The starting design is a 66-residue minibinder that lays its first helix against its target, a MoaD family protein.

Target: MALIVKFYSLFKINLKSPGVEYELEGETTISKLIKKLDQDFDGYFSQKLLESDGSIAPGSIILVNGHNVIHLEGLETKIDNQDTVTLFPPSAGG

Starting binder: QEPLTKEDIIEVLEDYAELAIMLANYYAYLAENESGEAYNEETKIAYDLRTIARRIREIIEELKAL

Modelled complex:
């Protein structure tokens, strides 16, 4: 069982990848997932998904099982194996 | 850095059409637990999102024909 992370839009195109899978050792958060992705993708995801103050960048979309985290607990939204996280970069400018 | 190709643009559009469907499903789910004005509003949003997905798919077909 794994956490599925899907890359959509320019994430998918620029990384030439539909996503990654992580086998988690327990519950984590979106914030910690972004740090893990930064380790694997050289800081790319925090650069696109977060503002300098650490908040979610306007126009970016982070879904947990199809539900936007702005309607959940934001970056502190809990995730675990069997969940699917979908990531869209900010949509402005392409 | 690289300019988007026509194929890249089509893939981005397909991804946003899929997003619209995922959001429509979410609002349809919310509506199942509502009544009255909230039900009407959520149902309308779900319908509009599915319409947007259809229109995006029409644009994709036009781009493929160019």
């Amino acid at each position: 069982m794994a956490l599925i992370v899907k890359f959509y839009s320019l994430f998918k195109i620029n990384l030439k990848s539909p996503g990654v899978e992580y086998e988690l050792e327990g519950e984590t958060t979106i914030s910690k997932l972004i740090k893990k992705l930064d380790q694997d993708f050289d800081g790319y995801f925090s650069q696109k998904l977060l503002e300098s103050d650490g908040s979610i960048a306007p126009g970016s979309i982070i879904l947990v099982n199809g539900h936007n985290v702005i309607h959940l607990e934001g970056l502190e939204t809990k995730i675990d194996n069997q969940d699917t996280v979908t990531l869209f970069p900010p949509s402005a400018g392409g | 850095q690289e300019p988007l190709t026509k194929e890249d643009i089509i893939e981005v559009l397909e991804d946003y059409a899929e997003l619209a469907i995922m959001l429509a499903n979410y609002y349809a789910y919310l509506a199942e637990n509502e009544s009255g004005e909230a039900y009407n509003e959520e149902t309308k949003i779900a319908y509009d999102l599915r319409t947007i997905a259809r229109r995006i798919r029409e644009i994709i077909e036009e781009l493929k024909a160019l």

The early part of that helix meets target S9, K12 and I13. Its middle crosses target strand residues Y8, I61 and L63 and the loop residue F88, and its later part reaches target H67 and H71. The structures and the effect of every mutation are computed, not measured. Each step mutates the running best, initially this starting binder.

Binder V12 rests against target S9, while binder E18 touches and hydrogen-bonds to target Y8. What's V12A/E18G likely to do to binding?

Prediction: Likely diminish it, severely. No reliable bound arrangement emerges. Both mutations remove contact surface, and glycine may also loosen the helix, but their effects can't be separated.

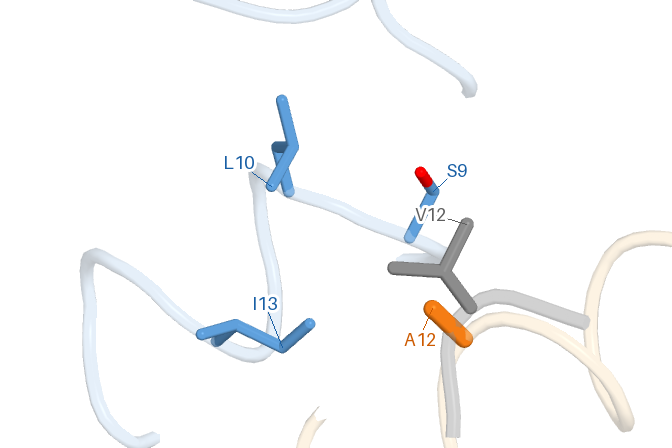
V12A beside target S9, L10 and I13, with the old side chain gray, the new one orange and target residues blue. These views use one predicted model apiece and draw its polar contacts as dashes; the text goes by what most predictions agree on, which may be fewer bonds.

Binder M22 leans on target L63. Is binding gained or reduced with M22V?

Prediction: Reduced. The valine meets target G66 instead. Short and branched, it probably lacks methionine's reach to the hydrophobic strand surface.

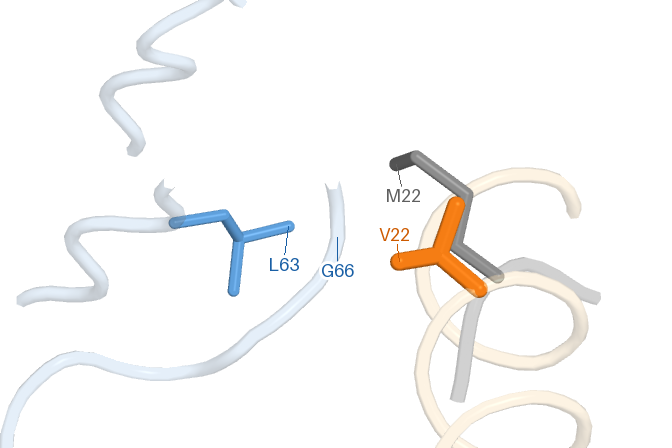
M22V with target L63 and G66.

Binder D15 touches target Y8 and S9, hydrogen-bonds to that serine's backbone and forms a salt bridge with target K12. Binder Y16 lies against target S9 and F88. What happens to affinity with D15E/Y16K?

Prediction: Affinity falls sharply, and the binder's placement becomes uncertain. Glutamate may overshoot the aspartate's partners, while lysine gives up an aromatic contact surface.

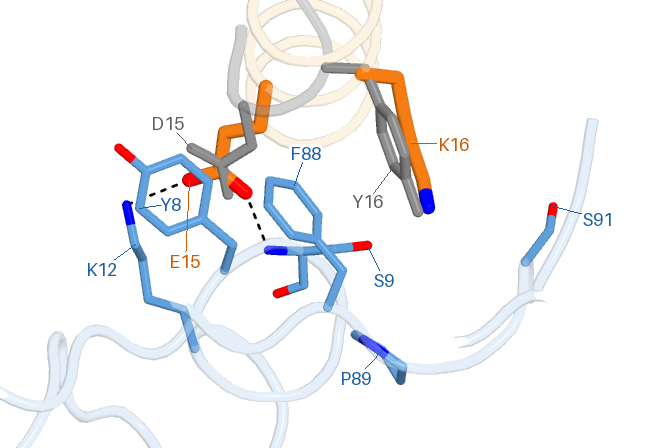
D15E/Y16K among target Y8, S9, K12 and F88.

Binder L19 nestles against target I61 and F88, one turn beyond binder D15 and its polar contacts. Does D15E/L19W undermine what the running best does well?

Prediction: Yes, badly. No convincing complex forms. Tryptophan may be too bulky here, though D15E, shared with the previous step, could account for both losses.

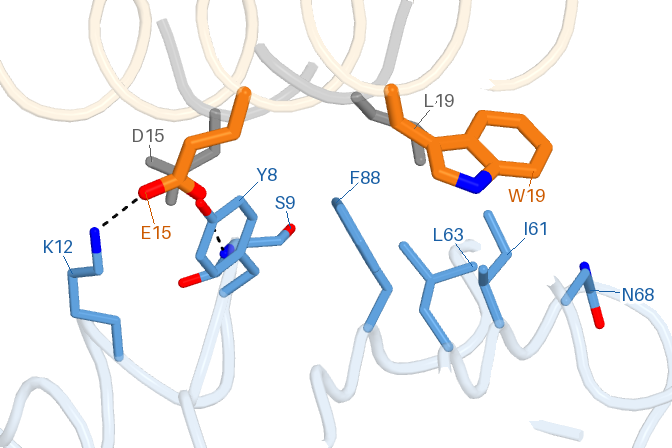
D15E/L19W with target Y8, S9, K12, I61 and F88.

Binder Y26 sits against target H67 and H71. After Y26D, does the binder hold the target more or less avidly?

Prediction: Far more avidly, it seems, and Y26D enters the running best. The aspartate still touches target H67 and hydrogen-bonds to both histidines and the backbone of target N68. Elsewhere, binder M22 gains target F88, binder Y27 gains target H71, and binder Y29 gains target H67. A compact hydrogen-bond acceptor apparently suits this polar patch and lets its neighbors settle closer.

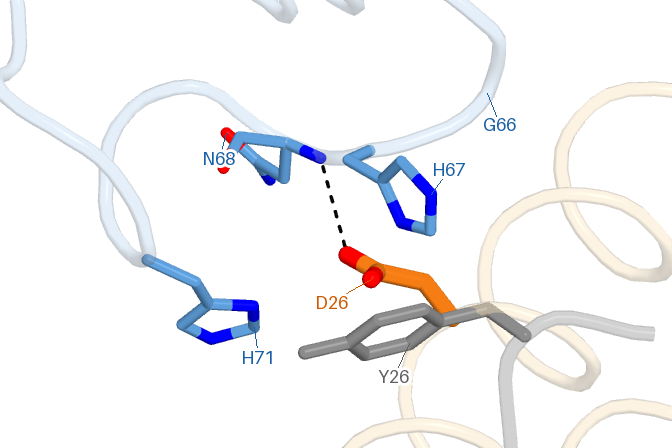
Y26D with target G66, H67, N68 and H71.

Binder L23 only grazes target L63 and N68, while binder D26 holds those new hydrogen bonds. What's L23V/D26Y likely to do to binding?

Prediction: Likely diminish it greatly. The valine makes no lasting contact. The tyrosine returns to the histidines without the hydrogen bonds, and the neighbors' newly gained contacts vanish. The reversal alone could explain this loss.

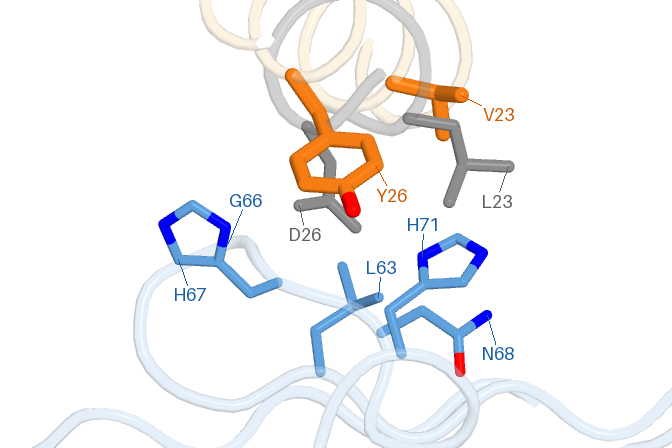
L23V/D26Y with target L63, H67, N68 and H71.

Binder D8 touches target I13, whereas binder I60, on the second helix, has no regular target contact. Is binding gained or reduced with D8E/I60V?

Prediction: Gained, and both mutations carry forward. The glutamate still touches target I13 and the valine stays off the interface, so the contacts don't explain the gain. Glutamate's greater preference for helices is one possibility.

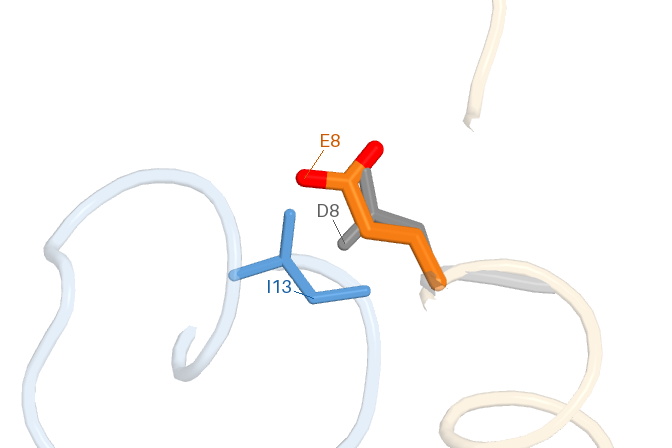
D8E beside target I13.

Binder E62 and the binder's own L63 also sit on the second helix without engaging the target. What happens to affinity when E62K/L63I is introduced?

Prediction: Affinity holds about steady, and neither mutation is kept. The replacements also stay clear of the target, which probably explains why even a charge reversal matters little.

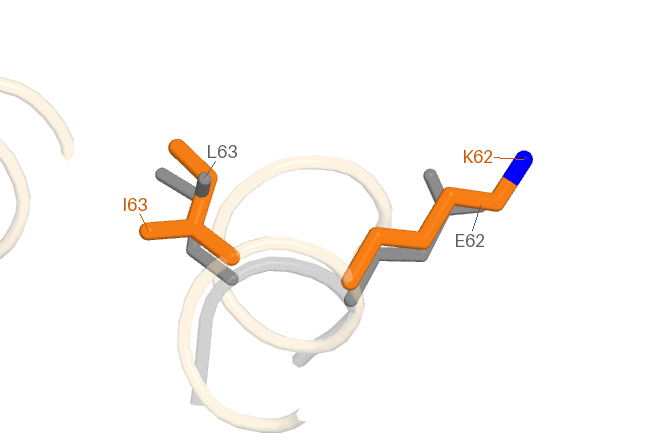
E62K/L63I, with no target residue close enough to draw.

Binder E11 forms a salt bridge with target K12, and binder L19 covers target I61 and F88. Does E11D/L19F undermine the running best?

Prediction: Yes, severely, leaving no dependable binding position. The shorter acid may struggle to reach the lysine, and a rigid ring may fit poorly where leucine sat. Either could be responsible.

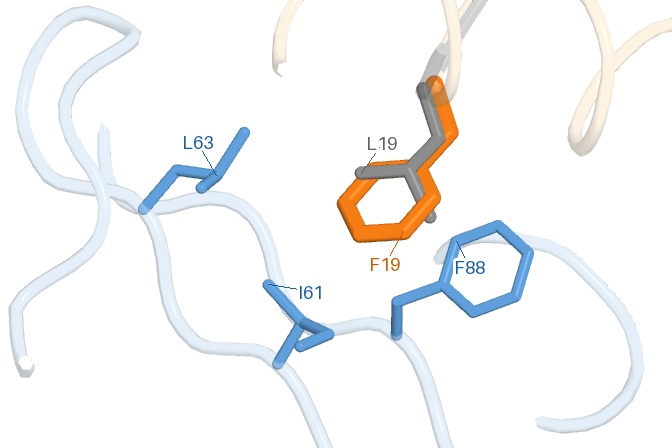
L19F with target I61, L63 and F88.

Binder E14 lies on the first helix but has no consistent target partner. After E14Q, does the binder bind more or less avidly?

Prediction: Apparently neither, so the running best stands. Glutamine finds no partner either, suggesting that this charge contributes little.

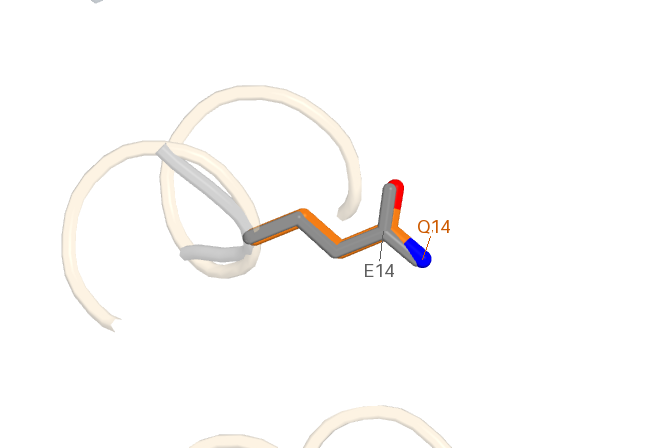
E14Q, with no target residue near enough to show.

Binder E18 hydrogen-bonds to target Y8, and binder D26 to target H67, N68 and H71. What's E18D/D26Y likely to do to binding?

Prediction: Likely weaken it a great deal. Binder D18 just brushes target Y8, and the tyrosine again forfeits the hydrogen bonds at position 26. Binder M22 loses target F88, while binder Y27 and L30 lose target H71. D26Y is the stronger suspect, though the shorter acid may add to the cost.

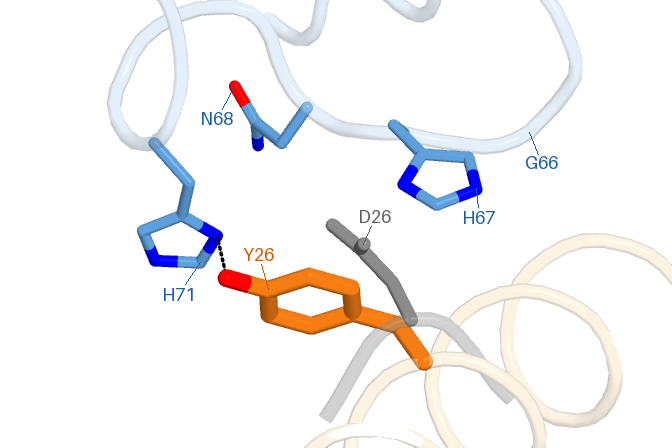
D26Y with target G66, H67, N68 and H71.

Binder E18 lies against target Y8 as well as bonding to it, and binder Y27 touches target H71. Is binding gained or reduced with E18L/Y27W?

Prediction: Gained, and the pair joins the running best. Leucine keeps the contact with target Y8, and tryptophan the one with target H71. Binder Y16 adds a hydrogen bond to target S9, while binder D26 loses its bond to target H71. Nonpolar contact seems sufficient at position 18, though neither mutation can claim the gain alone.

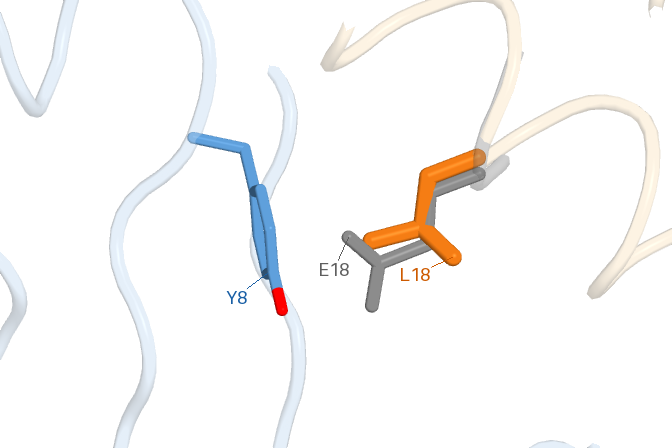
E18L beside target Y8.

Binder D15 now touches target Y8, S9 and F88, retaining its backbone hydrogen bond and its salt bridge to target K12. What happens to affinity with D15L?

Prediction: Affinity drops steeply, with no trustworthy bound structure. Leucine is similar in shape but can make neither polar interaction, which points to the carboxylate as an anchor.

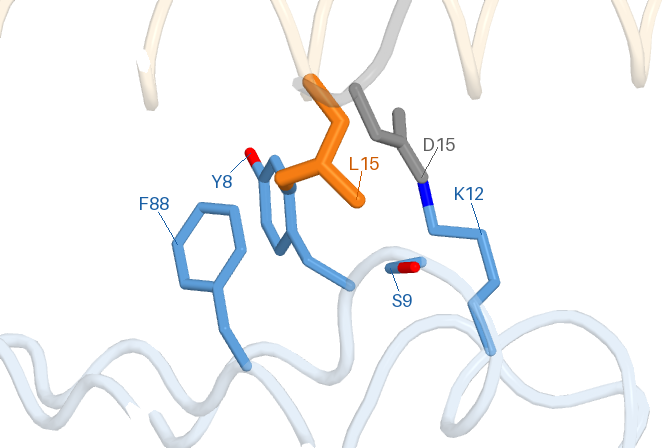
D15L among target Y8, S9, K12 and F88.

Binder Q1 hydrogen-bonds to target N14, and binder V12 now only skims target S9, L10 and I13. Does Q1G/V12P undermine what the running best does well?

Prediction: Yes, heavily. Proline meets target I13, but glycine holds no contact, binder L4 loses target L10, and binder E8 loses target I13. Proline, which lacks a backbone NH, may distort the helix, compounding the lost hydrogen bond.

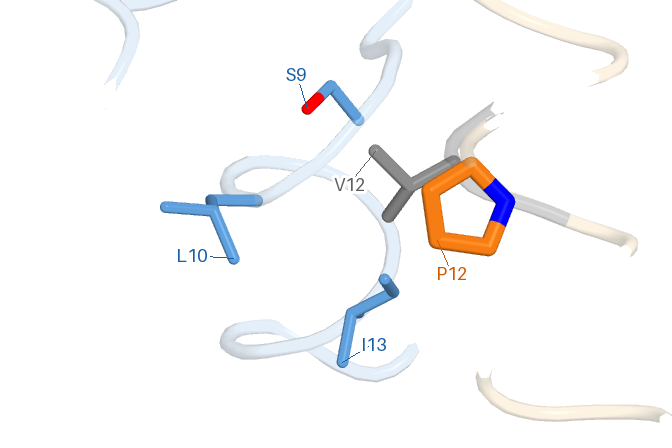
V12P with target S9, L10 and I13.

Binder E11 pairs with target K12, and binder L18 rests on target Y8. After E11P/L18F, does the binder bind more or less avidly?

Prediction: Much less avidly, it seems. Phenylalanine still meets target Y8 and binder Q1 picks up target L10, but the proline has no stable partner. Losing the salt bridge and straining the helix are plausible causes.

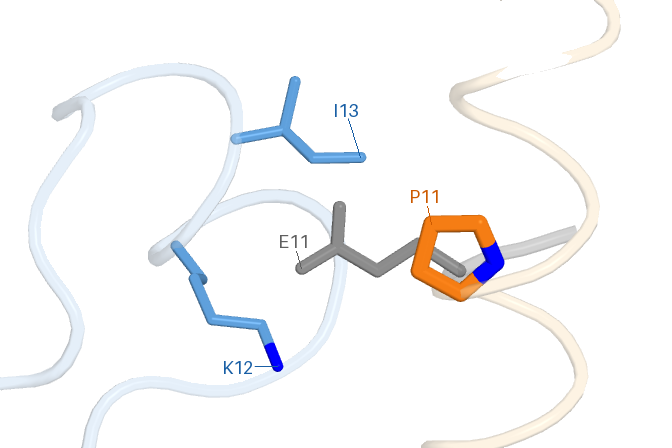
E11P with target K12 and I13.

Binder L23 lightly brushes target I61, L63 and N68, while binder E11 bridges to target K12. What's E11P/L23H likely to do to binding?

Prediction: Likely diminish it drastically. The binder finds no well-defined position. Proline is again suspect, and a polar histidine may sit poorly beside the hydrophobic strand residues.

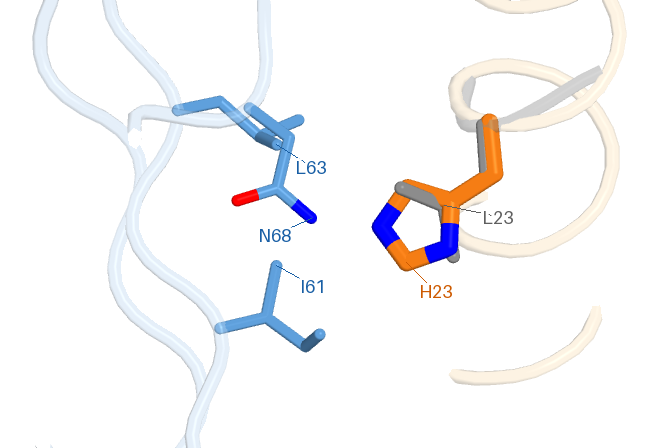
L23H laid onto the running best's pose, with target I61, L63 and N68.

Binder V12 makes only glancing contact with target S9, L10 and I13, and binder L18 touches target Y8. Is binding gained or reduced with V12L/L18F?

Prediction: Reduced. The new leucine presses against target S9 and I13, and phenylalanine keeps target Y8. These contacts don't explain the loss, although either larger side chain might disturb the fit.

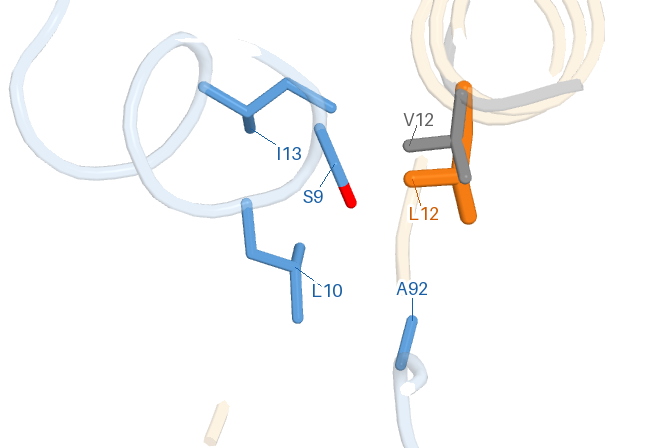
V12L with target S9, L10, I13 and A92.

The best design overall carries D8E/E18L/Y26D/W27 in place of Y27, together with I60V. It has a confidently modelled interface and is predicted to bind far better than the start.

Final binder: QEPLTKEEIIEVLEDYALLAIMLANDWAYLAENESGEAYNEETKIAYDLRTIARRIREIVEELKAL

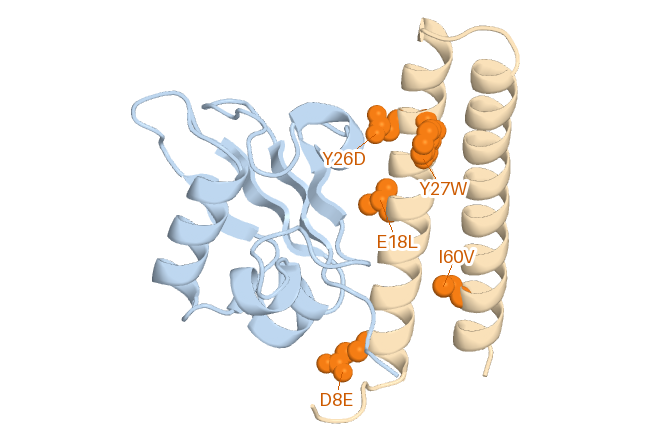
The final complex, with the target pale blue, the binder pale orange and side chains that differ from the start as orange spheres.

Against this target, the predictions favor an unbroken helix with two aspartate anchors. Binder D15 engages the backbone of target S9 and the charge of target K12, which binder E11 also pairs with. Binder D26, the source of the largest predicted gain, hydrogen-bonds to target H67 and the backbone of target N68.

Between the anchors, they favor largely nonpolar side chains of the right size: binder Y16 on target S9 and F88, binder L18 on target Y8, binder L19 on target I61 and F88, and the long binder M22 on target L63 and F88. Beyond them, binder W27, Y29 and L30 cover the target's two histidines, while binder Q1, L4 and E8 meet target N14, L10 and I13, respectively.

The predictions argue most clearly against leucine at binder position 15, valine at 22 and tyrosine at 26. Less certainly, since these appear only in paired mutations, they disfavor proline or glycine within the contact helix, changing the length of the acids at 11 and 15, resizing the valine at 12, and aromatic bulk at 18 or 19.